# Mutating a minibinder against a DUF4387 protein

The target is a DUF4387 domain-containing protein from Synergistales.

Target sequence: MKTMNICSLARTIRSKNAGSFMITLEIIFADRQVYERVKQSGAVTQKAIADAYRLPEDKILDFMFFDPGMGIKANIKRNIPSGGPGETDVYGCQQYAPLFSLEVPWEE

Starting minibinder: PKISDKERKVYAELAREVAKAKPGTGNAEKFASLAKRLEKSDSEEIKQELFDALDENDLDFSHELKYALN

Folding the sequences together gives this model.
Amino acid sequence: MKTMNICSLARTIRSKNAGSFMITLEIIFADRQVYERVKQSGAVTQKAIADAYRLPEDKILDFMFFDPGMGIKANIKRNIPSGGPGETDVYGCQQYAPLFSLEVPWEE
Amino acid sequence: PKISDKERKVYAELAREVAKAKPGTGNAEKFASLAKRLEKSDSEEIKQELFDALDENDLDFSHELKYALN
Repeated sequence: MKTMNICSLARTIRSKNAGSFMITLEIIFADRQVYERVKQSGAVTQKAIADAYRLPEDKILDFMFFDPGMGIKANIKRNIPSGGPGETDVYGCQQYAPLFSLEVPWEE
Repeated sequence: PKISDKERKVYAELAREVAKAKPGTGNAEKFASLAKRLEKSDSEEIKQELFDALDENDLDFSHELKYALN
């Protein structure tokens, strides 16, 4: 099955710190048909994000598709506080990298 | 002050989606109530209540709303 990486399909993939123990993630698309195709594919789910981050599914909170903004939102609850010991990205701006593992079925 | 019909509909949809999301907010009933109120009213005060509730729950949709309203 041919797939396309989420990075090739999205306009923007971002992360930032949200509170002391959370990182907010967003994936935003530019094209309505691309967004709908990604949404309908089932490739991006709470479980898929949890697997990409190697976290239990219940650490992925507030997962949603927000159709008016052509966006996918989720919050990740972590054991290491944002900017705490062991954190190398104190602003959370590079925490989106595990999302790059997401592959979307894409024929033609 | 009033919000536009487009803004009102987008904000109502946001409130509905937040109410449906898996627990991280703990405020599903509050957001569901805001969604219903936004279906009936173009009040700037209800909009402000929505944004206050989002802030209290560490939910930032400024980016998504920019694309939804522009």

Every structure and outcome below is a model's prediction, and none has been tested in the laboratory.

## The loop and helix facing the target's strands

Round 1 made F61W in the starting design, the initial parent, and predicted binding went down. The binder's loop residue Phe61 had rested against target Met64 and Lys73. Tryptophan kept both and also reached target Phe66, while binder Asp58 met target Ala18. These added contacts do not explain the loss, though the larger ring may have fitted less comfortably.

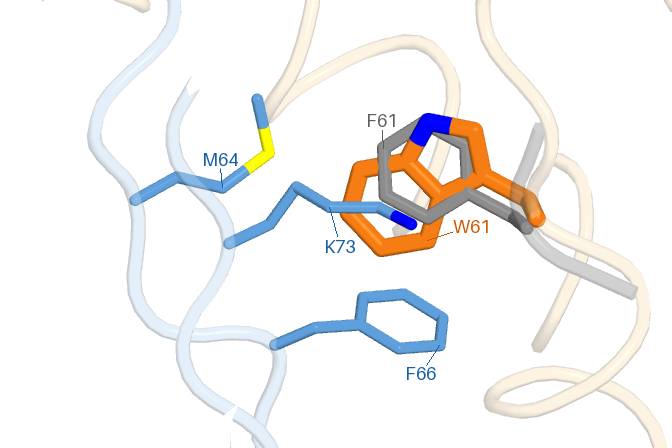
F61W beside target Met64, Phe66 and Lys73, with the old side chain gray, the new one orange and target residues blue. The close-ups each come from a single predicted structure, whose polar contacts are dashed; the text follows the consensus of the predictions, so the two can differ.

With A68G in round 2, the modelled complex seemed more loosely bound. Ala68, in the binder's C-terminal helix, had leaned on target Pro68, whereas glycine only grazed Pro68 and Gly69. Binder Glu13 also left target Phe66. Removing the methyl group probably cost both nonpolar contact and helix stability.

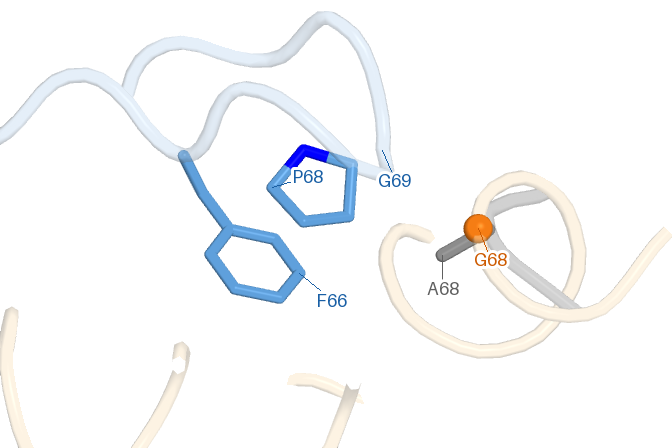
A68G near target Phe66, Pro68 and Gly69.

Round 3 combined L59E, H63F and E64Y, and the consequence for predicted complex formation was a large loss. In the binder's loop, Leu59 had touched target Asp62; glutamate put a like charge there, although it paired with target Lys73. In the helix, Phe63 lacked the hydrogen bonds from His63 to target Arg14 and Glu26. Tyr64 packed broadly and hydrogen-bonded to the backbone of target Ile72, but gave up Glu64's salt bridge to Lys73. Trading polar partnerships for aromatic bulk may have hurt, but no single mutation can be blamed.

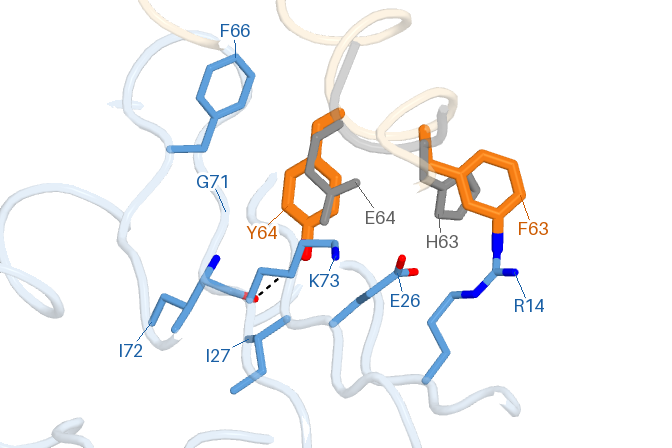
H63F and E64Y among target Arg14, Glu26, Phe66, Ile72 and Lys73.

## Around target Phe66 and Asp62

The outcome of L14S, L59K and Y67R in round 4 was a large loss of predicted binding. The variant could not be placed reliably on the target, so its contacts are unknown. In the parent, Leu14 of the binder's first helix lay against target Phe66, Leu59 against target Asp62, and Tyr67 against target Arg11 and Ile28. Polar replacements plausibly weakened this packing, and Arg67 could have been repelled by Arg11.

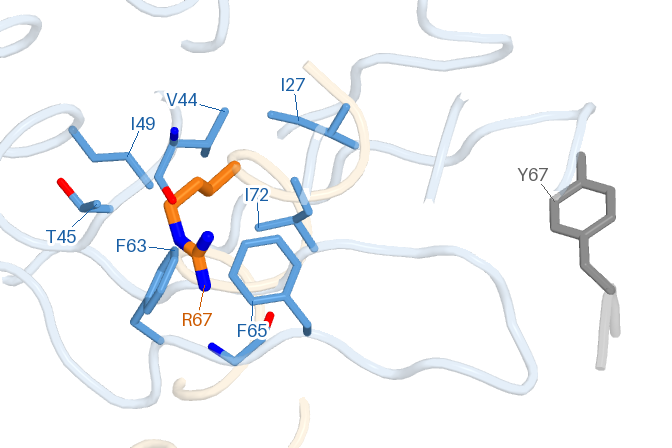
Y67R with the variant laid onto the parent's pose, showing target residues including Ile27, Phe63, Met64 and Phe65.

Against the target, round 5's variant with L14E, L59M and E64D was predicted to perform far worse than the parent. Again there was no dependable binding geometry. Methionine preserved the nonpolar character of binder position 59 and aspartate the charge of position 64. Glu14 was the harshest chemical change, putting an acid where leucine had covered target Phe66, but its share of the loss was not isolated.

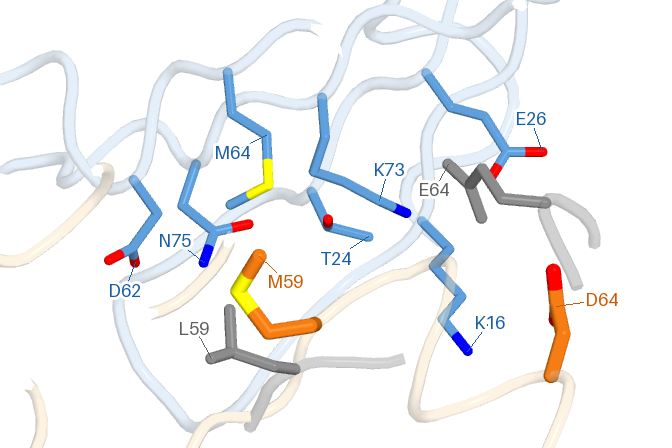
E64D and L59M with the variant laid onto the parent's pose, near target Lys16, Glu26, Asp62 and Lys73.

When round 6 made A21K, K22L and D60E, predicted binding fell sharply and the binder's placement became uncertain. All were loop positions. Binder Ala21 had sat against target Asp62, which Lys22 only brushed. Binder Asp60 had formed a salt bridge with target Lys16 and a backbone hydrogen bond to target Lys73. Glutamate's extra length could have upset that arrangement, as could the changes beside Asp62.

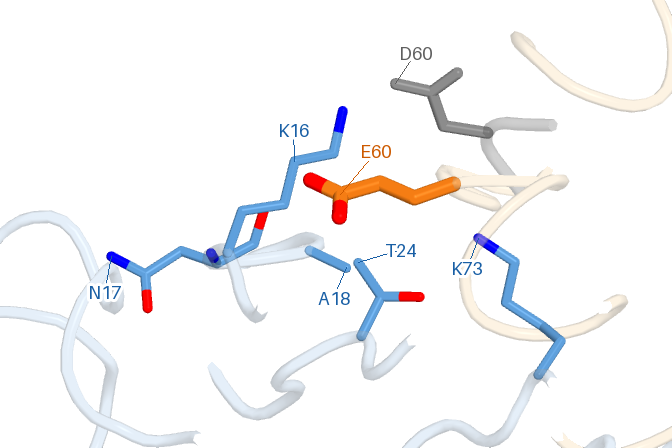
D60E with the variant laid onto the parent's pose, near target Lys16, Ala18 and Lys73.

With A21W, L59T and A68Y in round 7, the complex seemed far more loosely bound in the model, which settled on no convincing arrangement. Large rings replaced the binder alanines that had met target Asp62 and Pro68, and threonine shortened the side chain at position 59, also beside Asp62. Crowding at closely fitted sites is one possible explanation.

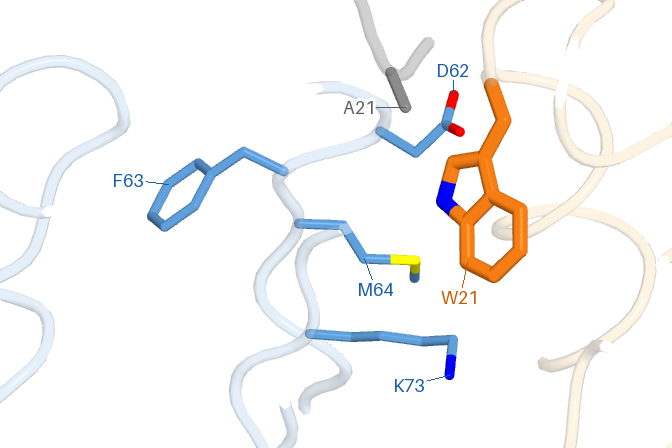
A21W beside target Asp62, Phe63, Met64 and Lys73.

## From target Lys73 to Pro68

Round 8 tested E64D alone, and it made no real difference to predicted complex formation. The shorter acid kept the binder's salt bridge to target Lys73 and its contact with target Phe66, and remained near the like charge of target Glu26. It lost target Ile28, and binder Glu13 slipped off Phe66. Charge apparently mattered more than reach here, and E64D by itself could not account for round 5. The parent kept Glu64.

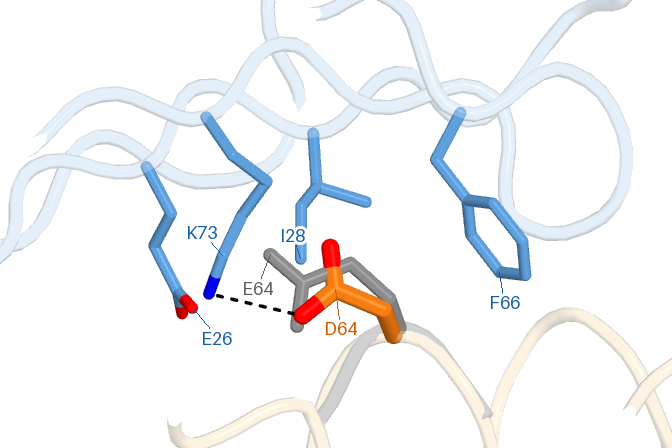
E64D among target Glu26, Ile28, Phe66 and Lys73.

The outcome of E13D, E17W and F61L in round 9 was a steep drop in predicted binding, with no trustworthy model of the complex. In the binder's first helix, Glu13 had lain across target Phe66 and Pro68, near the like charge of target Asp67, while Glu17 skimmed target Met64 and Phe65. The variant shortened the former without removing its charge, enlarged the latter, and took away the Phe61 ring from target Met64 and Lys73. Any of these could have contributed.

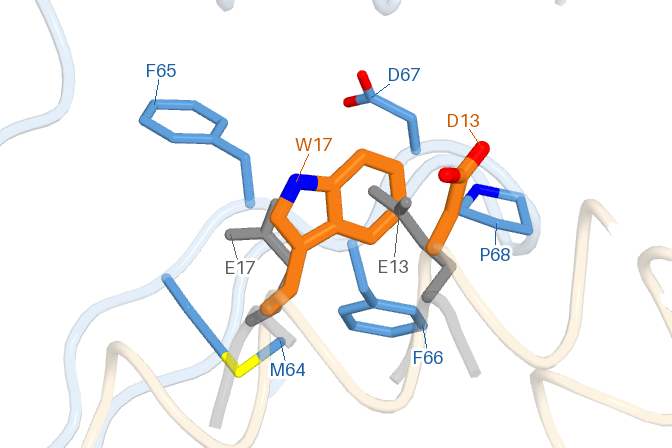
E17W and E13D along target Met64, Phe65, Phe66, Asp67 and Pro68.

Round 10's variant, carrying E13I, K22Y and L59Y, was predicted to perform worse than the parent. Binder Ile13 kept the packing on target Phe66 and Pro68 without an acid near target Asp67. Binder Tyr22 gained a hydrogen bond and close contact with target Asp62, but Tyr59 held no lasting contact where leucine had touched that residue. The net loss did not show how each mutation would fare alone.

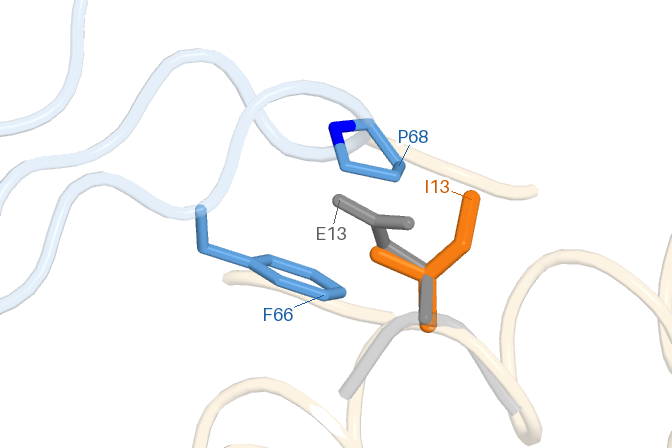
E13I beside target Phe66 and Pro68.

When round 11 made L65Y, Y67F and A68T, predicted binding went far down, leaving the interface unresolved. These neighbours in the binder's C-terminal helix had contacted target Phe66 through Leu65, Arg11 and Ile28 through Tyr67, and Pro68 through Ala68. Positions 65 and 68 grew, and position 67 lost its hydroxyl. Crowding, or threonine's weaker preference for helices, may have played a part.

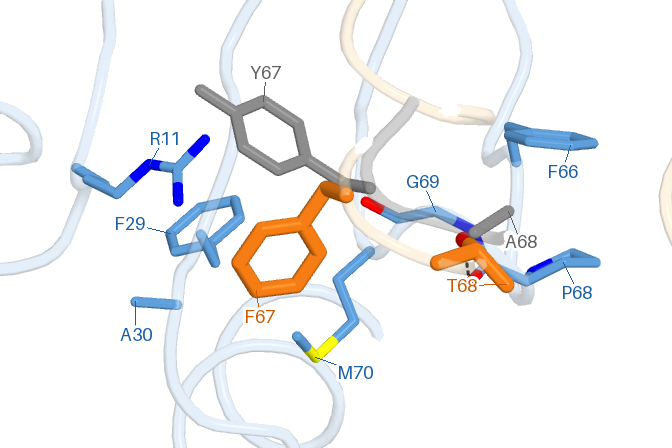
Y67F and A68T near target Arg11, Phe66, Pro68 and Gly69.

With V10M in round 12, the modelled complex seemed less tightly bound. Val10, in the binder's first helix, had touched target Pro68. Methionine also reached target Phe66, but binder Glu13 lost its contact with that ring. The longer, more flexible side chain may simply have displaced its neighbour.

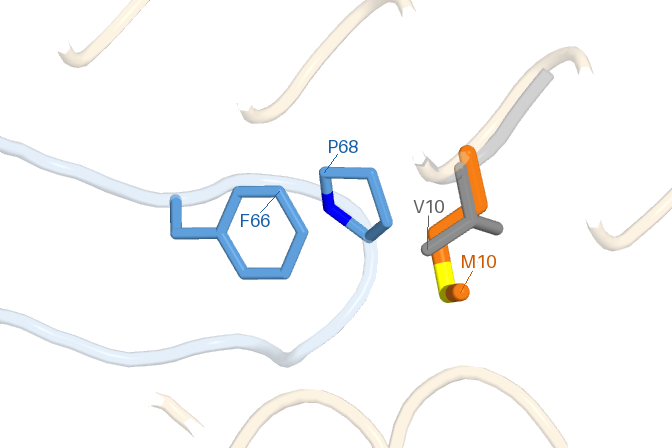
V10M beside target Phe66 and Pro68.

## The edges at target Asp62 and Pro68

In round 13, K22R made essentially no difference to predicted complex formation. Where the binder's lysine had hardly reached target Asp62, arginine formed a salt bridge, and binder Asp58 picked up target Ala18. An ion pair between loops may gain little because both charges already interact well with water. The mutation was not kept.

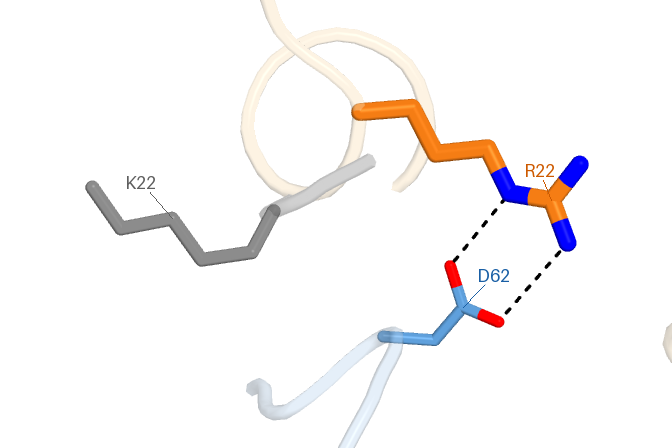
K22R near target Asp62, with the old binder laid onto the new pose.

The outcome of K22H in round 14 was a loss of predicted binding. Histidine hydrogen-bonded to target Asp62, but elsewhere binder His63 lost its hydrogen bond to target Arg14. Histidine is mostly neutral at physiological pH, so the new bond may not have made up for the missing positive charge.

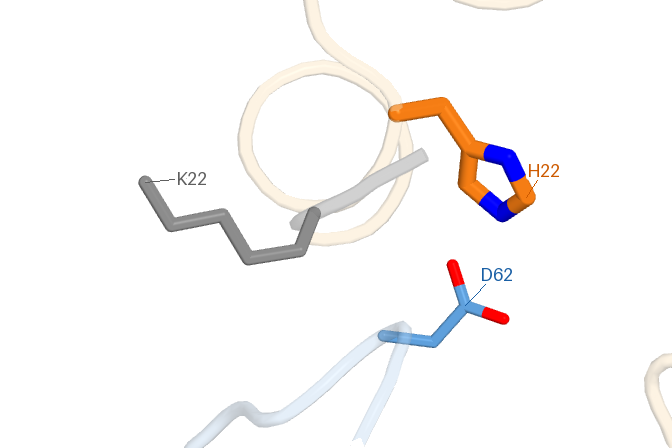
K22H near target Asp62, with the old binder laid onto the new pose.

Round 15's V10Y variant was predicted to perform far worse than the parent, and could not be positioned with any certainty. Together with V10M, this suggested that binder position 10 had limited room beside target Pro68: a longer chain was costly, and a bulky ring much more so.

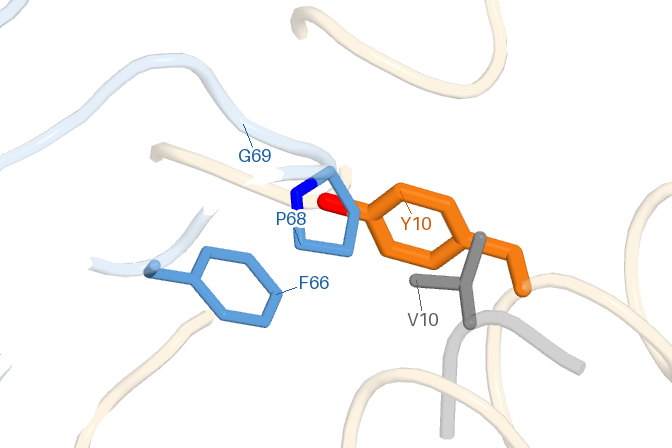
V10Y near target Phe66, Pro68 and Gly69.

When round 16 made K22F, predicted binding went down. The binder's new ring lay against target Asp62 and Met64, and binder Glu17 also settled against Met64, so contact was not lacking. Across the single mutations at position 22, only arginine matched lysine, which suggested that a positive charge suited the neighbourhood of Asp62.

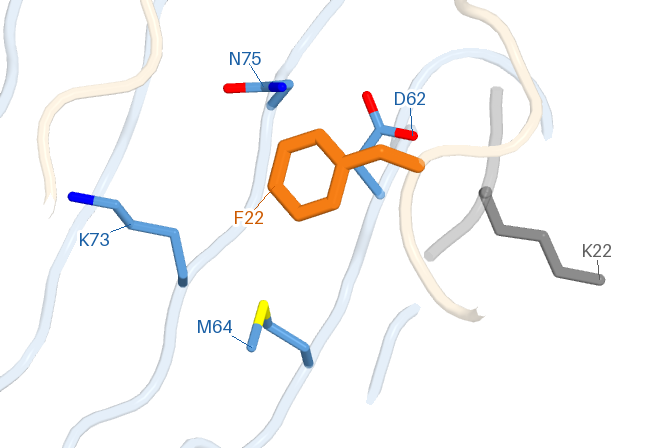
K22F near target Asp62, Met64, Lys73 and Asn75, with the old binder laid onto the new pose.

## The binder's periphery and first helix

With D5E, D42K and S62T in round 17, the modelled complex seemed more tightly bound, and this variant became the parent. The mutations lay in the binder's first helix, a loop and the C-terminal helix, respectively, and none had a persistent target contact before or after. Binder Asp58 gained contact with target Ala18, but that had also happened in rounds 1 and 13 without benefit. The contacts therefore do not explain the gain, which might reflect the binder's own shape or overall charge.

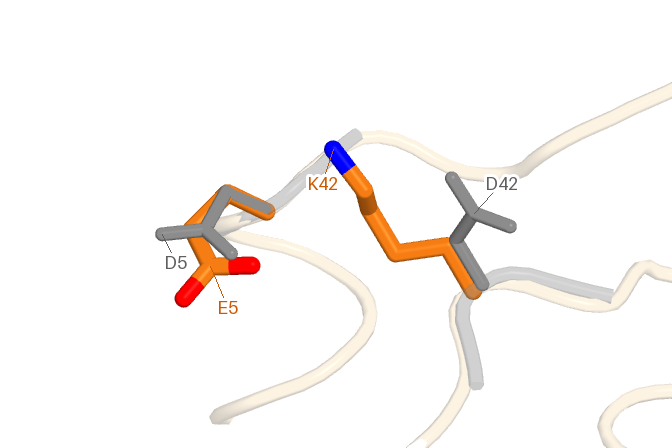
D5E and D42K, with no target residue close enough to be drawn.

Round 18 made E13I alone in the new parent, and the consequence for predicted complex formation was a gain, so it was carried forward. Like glutamate, binder Ile13 contacted target Phe66 and Pro68, but it offered them a fully nonpolar surface and removed the like charge near target Asp67. That apparently outweighed binder Val18 losing target Met64. The result pointed to K22Y, L59Y or both as the trouble in round 10, although the parent then was different.

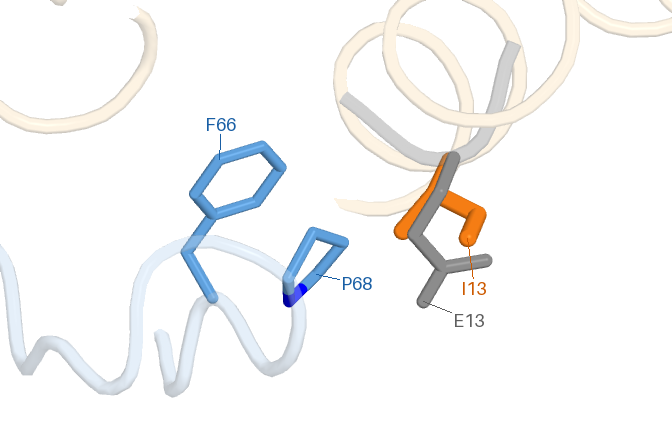
E13I against target Phe66 and Pro68.

The outcome of L14R in round 19 was a large loss of predicted binding, and the parent was retained. Arginine still touched target Phe66, but binder Phe61 moved from target Met64 and Lys73 to Phe66, and binder Asp60 lost its salt bridge to target Lys16. A long, charged side chain in this nonpolar patch seems to have disturbed the neighbouring loop. This agreed with the predicted losses in rounds 4 and 5, which also made position 14 polar.

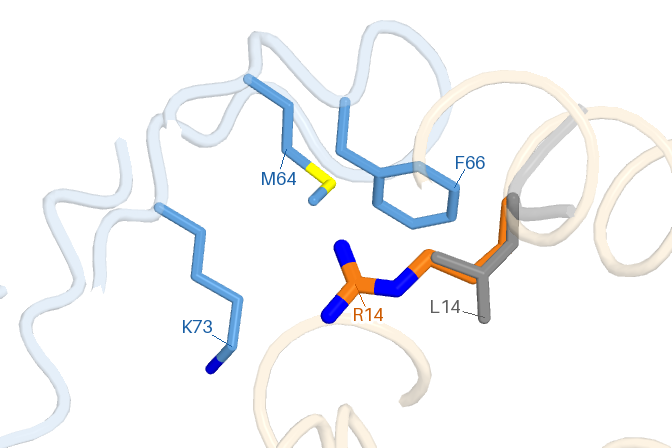
L14R among target Met64, Phe66 and Lys73.

## The interface as a whole

The best design was that of round 18, carrying D5E, E13I, D42K and S62T. It was predicted to bind far better than the starting design, and its interface was modelled with confidence.

Final sequence: PKISEKERKVYAILAREVAKAKPGTGNAEKFASLAKRLEKSKSEEIKQELFDALDENDLDFTHELKYALN

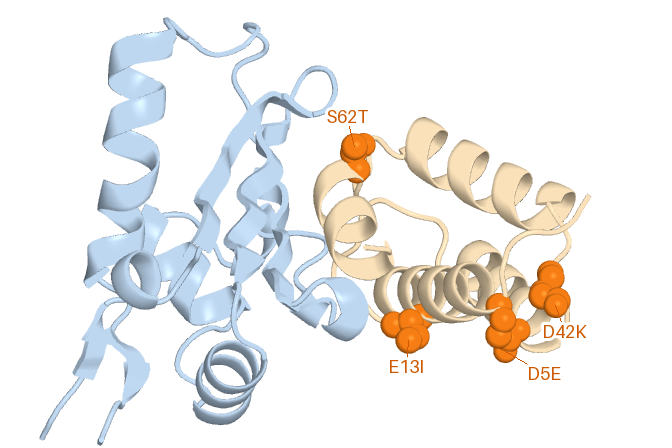
The whole final complex, with the target pale blue, the binder pale orange and the side chains that differ from the start as orange spheres.

The predictions favor a well-fitted nonpolar cover over target Met64, Phe66 and Pro68, supplied by binder Val10, Ile13, Leu14, Phe61, Leu65 and Ala68. Position 10 did best compact, position 13 nonpolar rather than acidic, position 61 as phenylalanine rather than tryptophan, and position 68 with its methyl group in place.

Beside that patch, the favored design matched the target's charged strands: binder Asp60 paired with Lys16, His63 hydrogen-bonded to Arg14 and Glu26, an acid of either length at position 64 paired with Lys73, and Tyr67 lay against Arg11 and Ile28. At target Asp62, binder Ala21 and Leu59 provided packing, Pro23 and Thr25 added hydrogen bonds, and lysine or arginine was preferred at position 22. Support for Ala21, Leu59, Asp60, His63, Leu65 and Tyr67 came only from contacts and combined mutations, and Pro23 and Thr25 were never varied.

The predictions argue against a charge at binder position 14, an acid near target Asp67, larger side chains at positions 10 and 61, glycine at 68 and aromatic rings at 22. Here, fitting the existing surface was favored over simply adding contacts.